The binder covers a largely hydrophobic surface on a winged helix DNA-binding protein from a Chloroflexota bacterium. The binder is a 76-residue miniprotein with two helices joined by a loop.

The target sequence: MSESIVRRLLSLMRYSHRFGHQLQREYGVSGRRLSVLRFLLDHDGRSLGDISRYLNLRDGTTSPLLESMAQAGLVSKTRCTTDCRRVRFSLTEEGRALAERAPLTVFARLRLELPTLEPAELHEIDGALERLLSMADLDPSLLE

The starting binder: SSEEEDEAYEREKERLLRETLVALLKNLAFIVRAAINPDGDEEEIEAEDNRLYKRAMAAFERYEKYVEEYKRKKRQ

Backbone model:
């Protein structure tokens, strides 16, 4: 077993964890809230459905999340004058400031961005992890 | 003999390192599976993620302490 592999994975998980806790503690921003903020930083004025697809959540779960973020002053809602069912979400100044404070390194982004990968990619990663866990859990006496 | 002690040390060191790897992989696998299951409760996911993370860190701490203790013994 390579110690280097373990240390690299440990560094990834430790940095990602500490980053998430620092943001939550200092700014009260959950992982899902931060994911929305960063998505809107690059894709301002998006619908509920667009955000749901990005987060891999159903609209029924995304809607209360966005409402709570609007009440917290992080996003603003704009209704289209020609289609009252179309609500668009944009960053407020406070929301943009929070999104821009997050580090952009791979280690900081693991817990933030991994949940937004395509479902097929997530299933492939899960399968790979299952195989690694099966291999790592083998009884050493059976391998000798 | 000293060679037998060194071999036993290397086996136990490898076991503790494997234990750490398994704990880290379980934490990561949970994060991935939580992401696959839409609409999971974010607070419950964060709590379980934190629990698994702490277990992984504790496993690595046991590894580090074991290695440090052996090095101390060999210096005497």

At the start, the binder's first helix lies across the target's V6, L9, M13, L129 and L133, while its loop and second helix reach polar residues such as R32, R58 and R111. All structures and outcomes here come from a model's prediction of the interface, and none is measured in a laboratory. Mutations always refer to the binder.

## Trial 1: Resizing leucines

What follows from combining L21F, L24A, N27H and E46D? On the target, L21 touches M1 and V6, L24 touches L9, L10 and M13, N27 meets M13 and hydrogen-bonds to R111, and E46 grazes S30 and G31.

The modelled interaction gets much weaker, with no reliable placement of the binder. Crowding at position 21 and a cavity at 24 are plausible, but neither is tested alone.

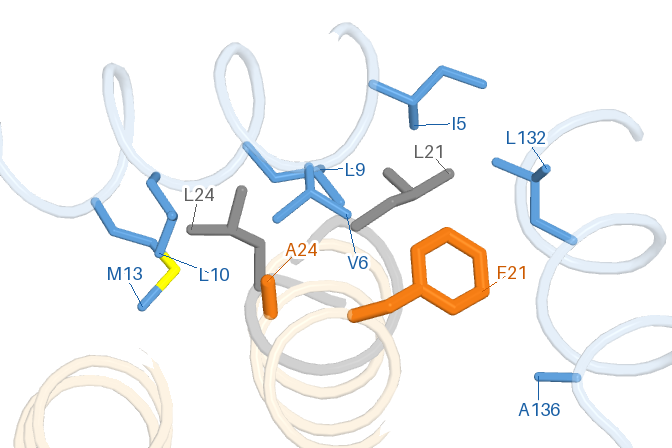
L21F and L24A near target V6, L9, L10 and M13, with old side chains gray, new ones orange and target residues blue. Dashes in these pictures mark polar contacts in a single prediction; the text counts only contacts that most of the models share.

## Trial 2: Proline, leucine and glycine

How does the binder fare with E3P, N27L and D39G? Its E3 has no steady partner, N27 hydrogen-bonds to target R111, and D39 forms a salt bridge with target R58 and a hydrogen bond to T61.

These mutations are predicted to weaken binding. The binder shifts: L27 still touches target M13 but cannot hydrogen-bond through its side chain, and neither P3 nor G39 holds a contact. The lost polar links may explain the decline.

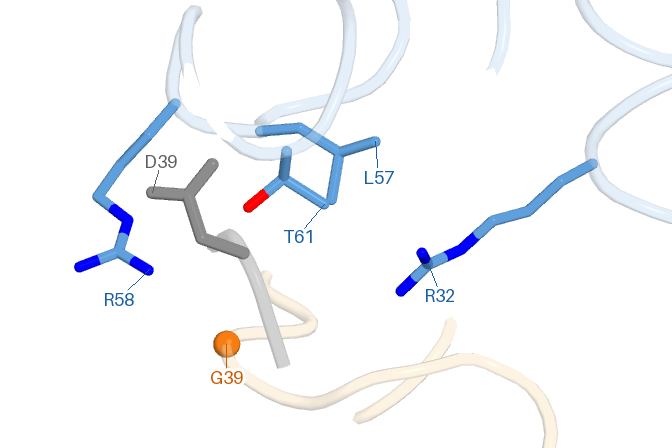
D39G beside target R32, L57, R58 and T61.

## Trial 3: Across both helices

What do L17F, R33V, E46L and M57Q do together? The binder's L17 rests on target M1, E3 and V6, R33 pairs with D126, E46 brushes S30 and G31, and M57 touches L10.

The set is predicted to be strongly deleterious, and no trustworthy pose emerges. Removing a salt bridge and making a hydrophobic contact polar could both contribute.

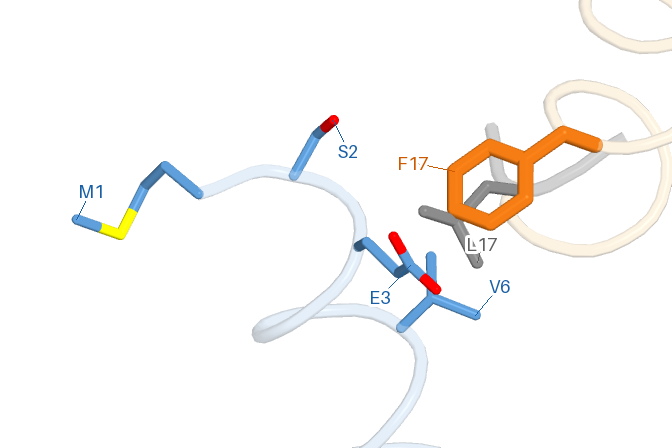
L17F near target M1, S2, E3 and V6.

## Trial 4: Shorter side chains

Is smaller better in I31V, D39S and Y53T? The binder's I31 leans on target R111, D39 engages R58 and T61, and Y53 covers M13, R14 and H17.

Predicted binding falls sharply, leaving the binder's position uncertain. Each replacement has less reach, so several contacts may be lost at once.

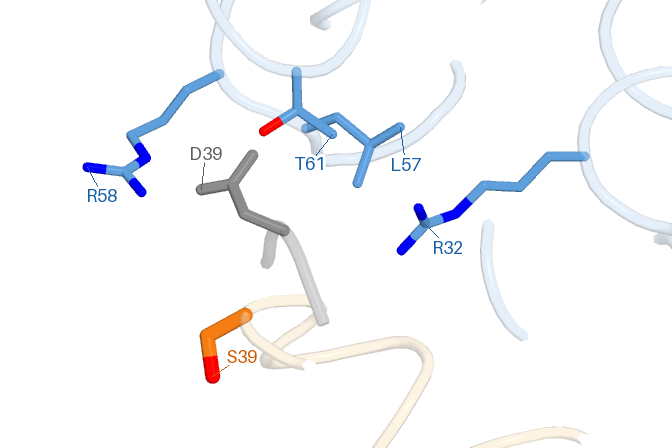
D39S, laid onto the earlier pose, near target R32, R58 and T61.

## Trial 5: The middle of the first helix

What about L24A, L28M and E46H? The binder's L24 and L28 share target M13, with L24 also on L9 and L10, and L28 on L110 and L129. E46 only skims S30 and G31.

The modelled interaction gets weaker. In a shifted pose, A24 barely reaches target L10 and M13, M28 grazes L9, and H46 grazes H21. Looser hydrophobic packing is a likely cause.

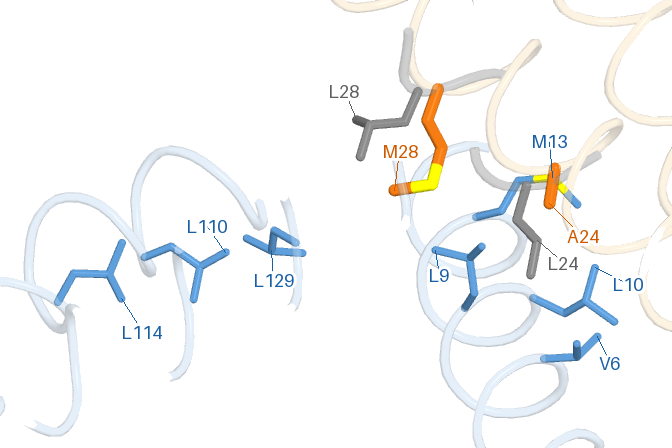
L28M and L24A among target L9, L10, M13, L110 and L129.

## Trial 6: A ring at position 27

What does N27H do alone? The binder's asparagine touches target M13 and hydrogen-bonds to R111.

This mutation is predicted to weaken binding greatly, and the model finds no convincing pose. In this arrangement, the bulkier ring may be unable to reproduce the asparagine's hydrogen bond.

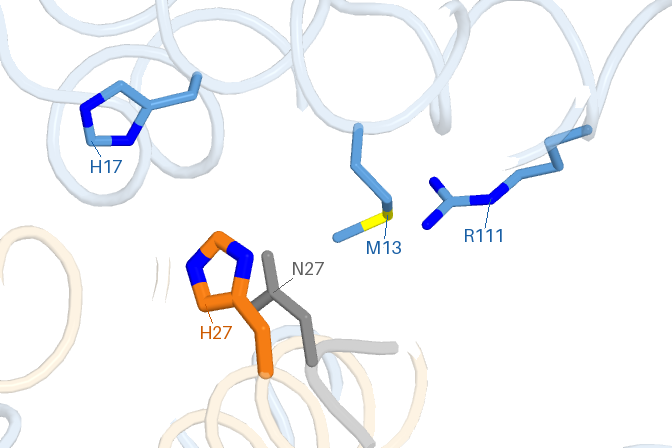
N27H beside target M13, H17 and R111.

## Trial 7: Tyrosine near the loop

Does E42Y suit the start of the second helix? The binder's E42 hydrogen-bonds to target S30 and to the backbone of G31 and R32.

A much weaker interaction is predicted, without a dependable pose. A carboxylate can accept several hydrogen bonds at once, which tyrosine probably cannot match here.

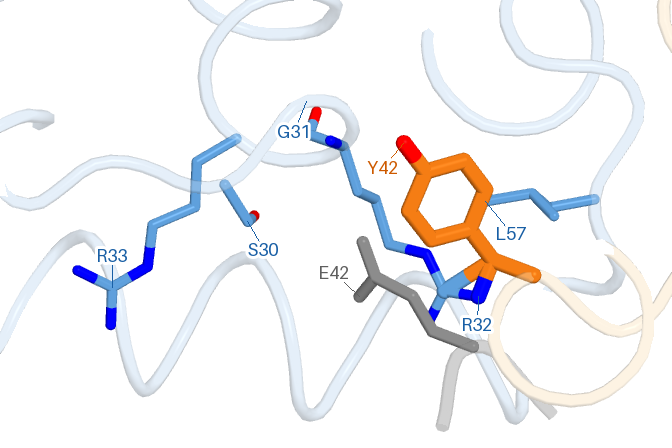
E42Y near target S30, G31 and R32.

## Trial 8: An isomer and fewer charges

How do L24I, E43L, D49Q and K54Q play out? The binder's L24 sits on target L9, L10 and M13, and D49 forms a salt bridge with R111. E43 and K54 have no steady partners.

The combination is predicted to strengthen binding, and it becomes the running best. The pose shifts, with L43 now against target F39 and H43. I24 keeps L9 and M13, Q49 hydrogen-bonds to R111, and Q54 stays free. The binder's N27 now meets target F107. The new hydrophobic contact at position 43 may help, though this trial cannot apportion credit.

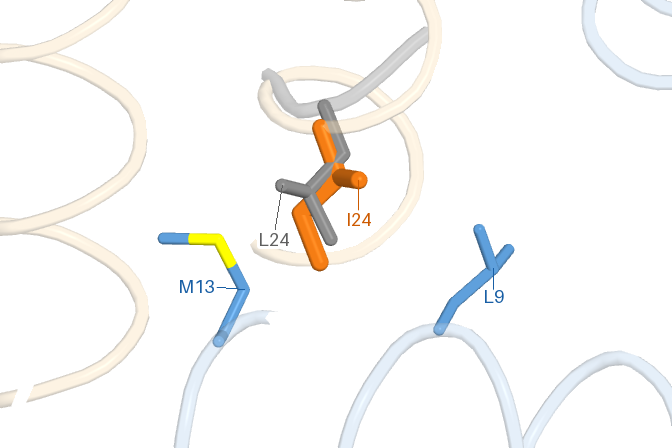
L24I beside target L9 and M13, with the old binder laid onto the new pose.

## Trial 9: Reversing a charge

What is the effect of E64K? In the running best, E64 forms a salt bridge with target R14.

The reversal is predicted to be highly deleterious, and the binder has no well-defined placement. Lysine presumably turns an attraction to the arginine into repulsion.

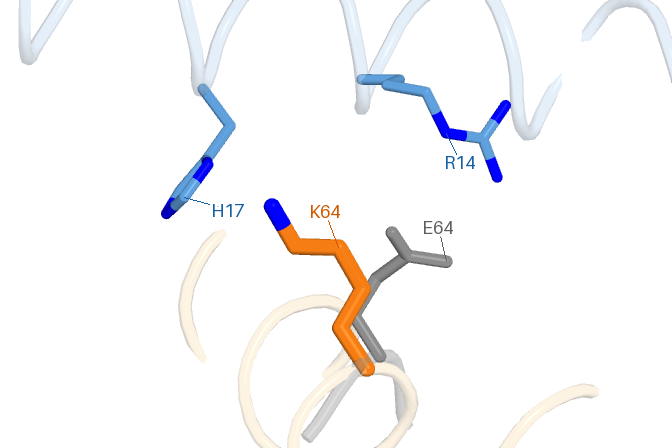
E64K, laid onto the earlier pose, near target R14 and H17.

## Trial 10: Along the second helix

Where do A56E, F60K and E64Q lead? The binder's A56 grazes target M13, F60 covers L10, M13, R14 and H17, and E64 pairs with R14.

The modelled interaction gets far weaker. E56 reaches target F107, but K60 only brushes M13, S16 and H17, and Q64 barely meets H17. Losing both the aromatic cover and the salt bridge probably outweighs the gains.

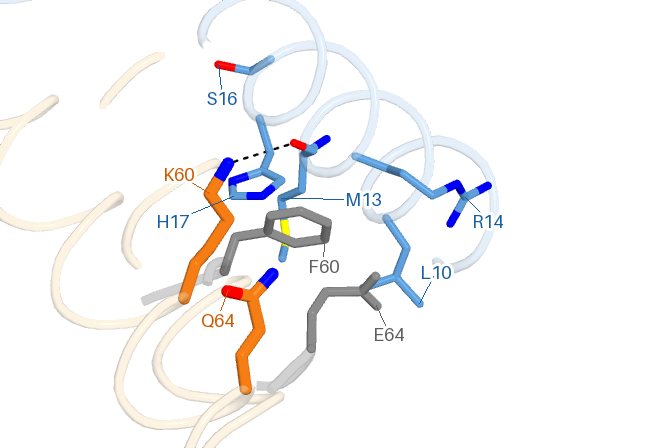
F60K and E64Q near target L10, M13, R14 and H17.

## Trial 11: Arginine to leucine

What happens with R33L alone? The binder's R33 forms salt bridges with target D126 and E130.

It is predicted to weaken binding severely. The binder adopts a different pose, with L33 on target L142 and L143. The charge pairing may help hold the first helix in register.

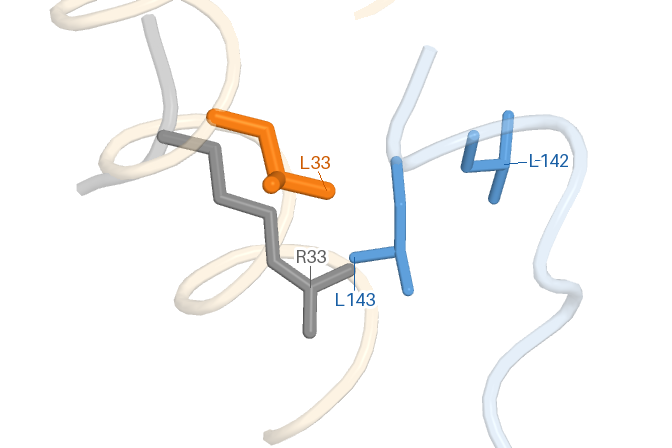
R33L beside target L142 and L143, with the old binder laid onto the new pose.

## Trial 12: Histidine in another setting

How does N27H behave in the running best? The binder's N27 now lies against target F107, without its original hydrogen bond to R111.

Here the mutation is predicted to be beneficial, and it is carried forward. H27 keeps the F107 contact, while the binder's R18 gains target P140 and V22 gains L133. A ring may suit an aromatic neighbour, and there is no longer a hydrogen bond to sacrifice. The contrast with trial 6 suggests that a mutation's value depends on the pose.

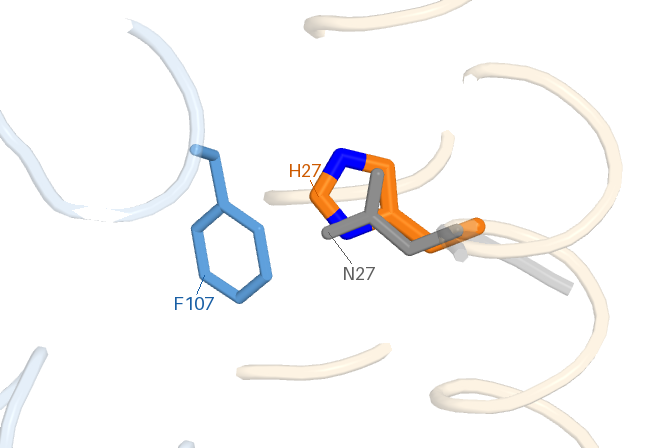
N27H beside target F107.

## Trial 13: More hydrophobic side chains

What comes of R18V, H27L, R33Y and Q49W? The binder's R18 touches target P140, H27 touches F107, R33 now only grazes D126, and Q49 rests on R111.

Binding is predicted to be far weaker, and the model cannot settle on a pose. The contacts single out no cause, although losing R33 is also costly in trial 11.

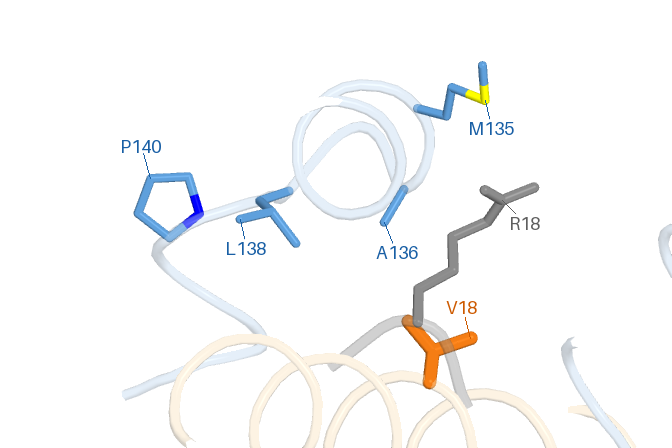
R18V near target M135, A136, L138 and P140.

## Trial 14: Glutamine to arginine

How does Q49R change things? The binder's Q49 lies against target R111.

The modelled interaction weakens greatly. The binder takes another pose, in which R49 has no lasting contact. Repulsion between the arginines is a reasonable explanation, since both aspartate and glutamine can sit beside R111.

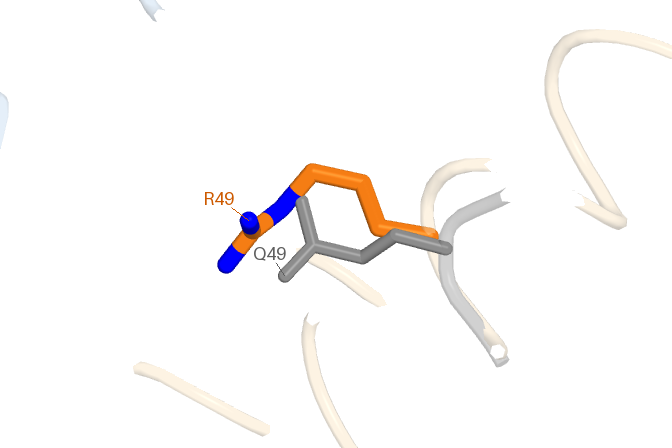
Q49R, with the old binder laid onto the new pose and no target residue close enough to draw.

## Trial 15: Revisiting position 43

What if L43E restores the starting residue? The binder's L43 presses against target F39 and R53.

The reversion is predicted to be strongly deleterious. The pose changes and E43 finds no steady partner. This isolates one mutation from trial 8 and suggests that, in the running best, leucine anchors the second helix on the target's F39 patch.

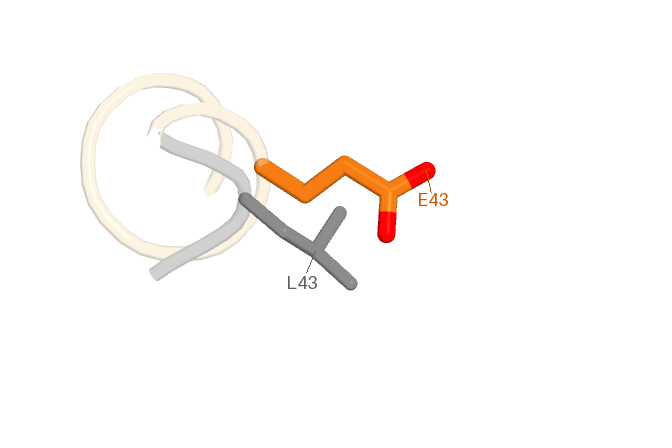
L43E, with the old binder laid onto the new pose and no target residue near enough to show.

## Trial 16: Threonine and leucines

What do A29T, I31L and E46L bring? The binder's A29 touches target L129, and I31 touches F107 and R111. E46 contacts target Y54, hydrogen-bonds to H43 and pairs with R111, but sits near the like-charged D42.

The modelled interaction gets stronger, making this the running best. L46 lies on target Y54 and R111, and L43 also gains Y54, while T29 and L31 make only light contact. Better packing and relief from D42 may repay the lost polar bonds, but no mutation is isolated. E46L also appears in trial 3, with other companions and a different starting pose.

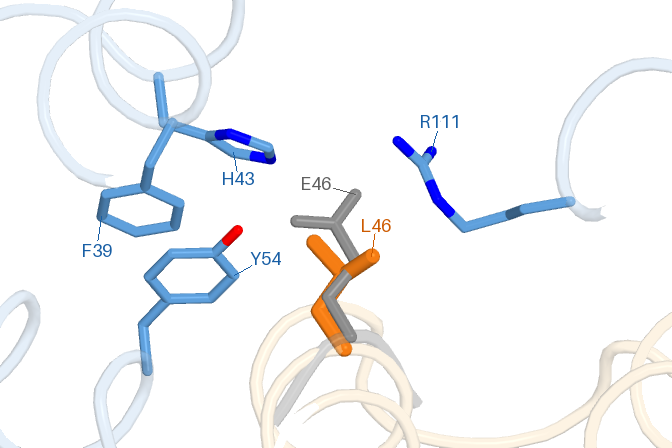
E46L among target F39, H43, Y54 and R111.

## Trial 17: Smaller or more polar

What is the result of E19D, L21V, L28Q and A56G? The binder's E19 has no steady contact, L21 touches target V6 and L9, L28 touches F107 and L129, and A56 skims M13.

The set is predicted to weaken binding. V21 trades target L9 for M1, and Q28 keeps L129 but loses F107. D19 stays free and G56 still skims M13. Poorer hydrophobic coverage is a likely reason, and glycine may also loosen the helix.

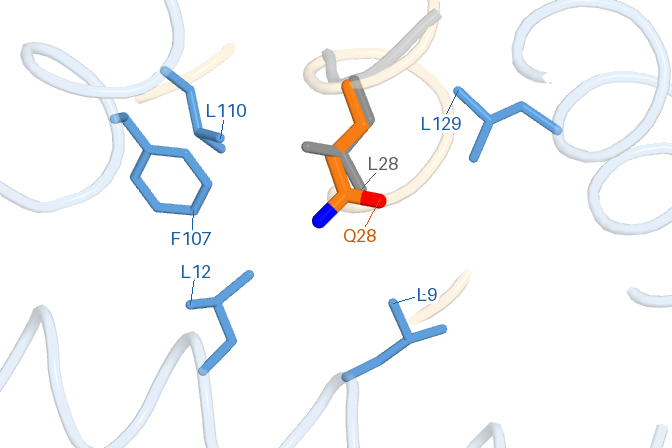
L28Q among target L9, L12, F107, L110 and L129.

## Trial 18: Valine to alanine

What difference does V32A make? The binder's V32 nestles among target L114, L122, D126 and L129.

The mutation is predicted to be deleterious. A32 retains only D126, so alanine appears too short to reach the surrounding leucines.

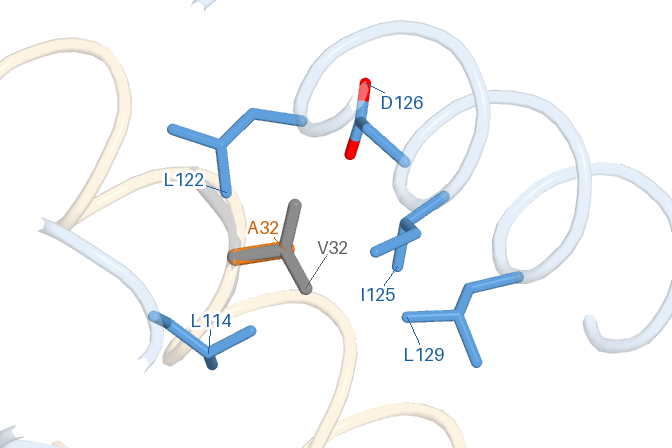
V32A among target L114, L122, I125, D126 and L129.

## What the predictions favor

The best design comes from trial 16 and carries L24I, N27H, A29T, I31L, E43L, E46L, D49Q and K54Q. It is predicted to bind much more strongly than the start, with a confidently modelled interface.

Its sequence: SSEEEDEAYEREKERLLRETLVAILKHLTFLVRAAINPDGDELEILAEQNRLYQRAMAAFERYEKYVEEYKRKKRQ

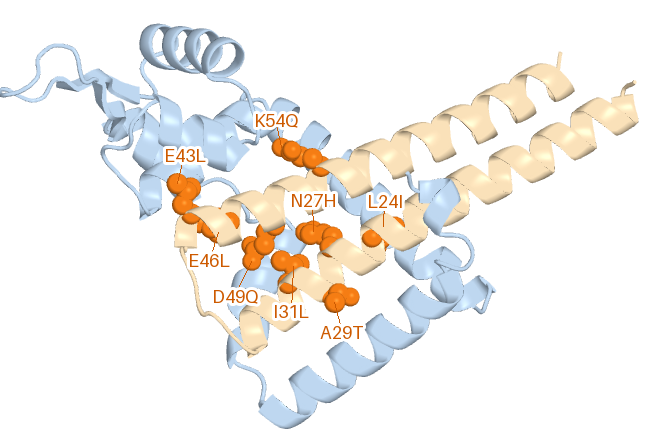
The final complex, with the target pale blue, the binder pale orange and side chains that differ from the start as orange spheres.

On the first helix, the predictions favor aliphatic side chains at binder positions 21, 24, 25, 28 and 32, covering the target from V6, L9 and M13 to L114, L122 and L129. Histidine at 27 is favored once it faces target F107.

On the second helix, they favor leucine at 43 against target F39 and Y54. Leucine at 46 beside Y54 and phenylalanine at 60 over L10 and M13 also fit, though their support comes from combined mutations. Charges should complement the target, with binder R33 by D126 and E130, and binder E64 by R14. Glutamine at 49 sits well against target R111.

The predictions argue against positive charge at 49 or 64, glutamate at 43, a hydrophobic replacement at 33, and shrinking the side chains that cover the target's leucines. These preferences belong to this pose and need rechecking whenever the binder shifts.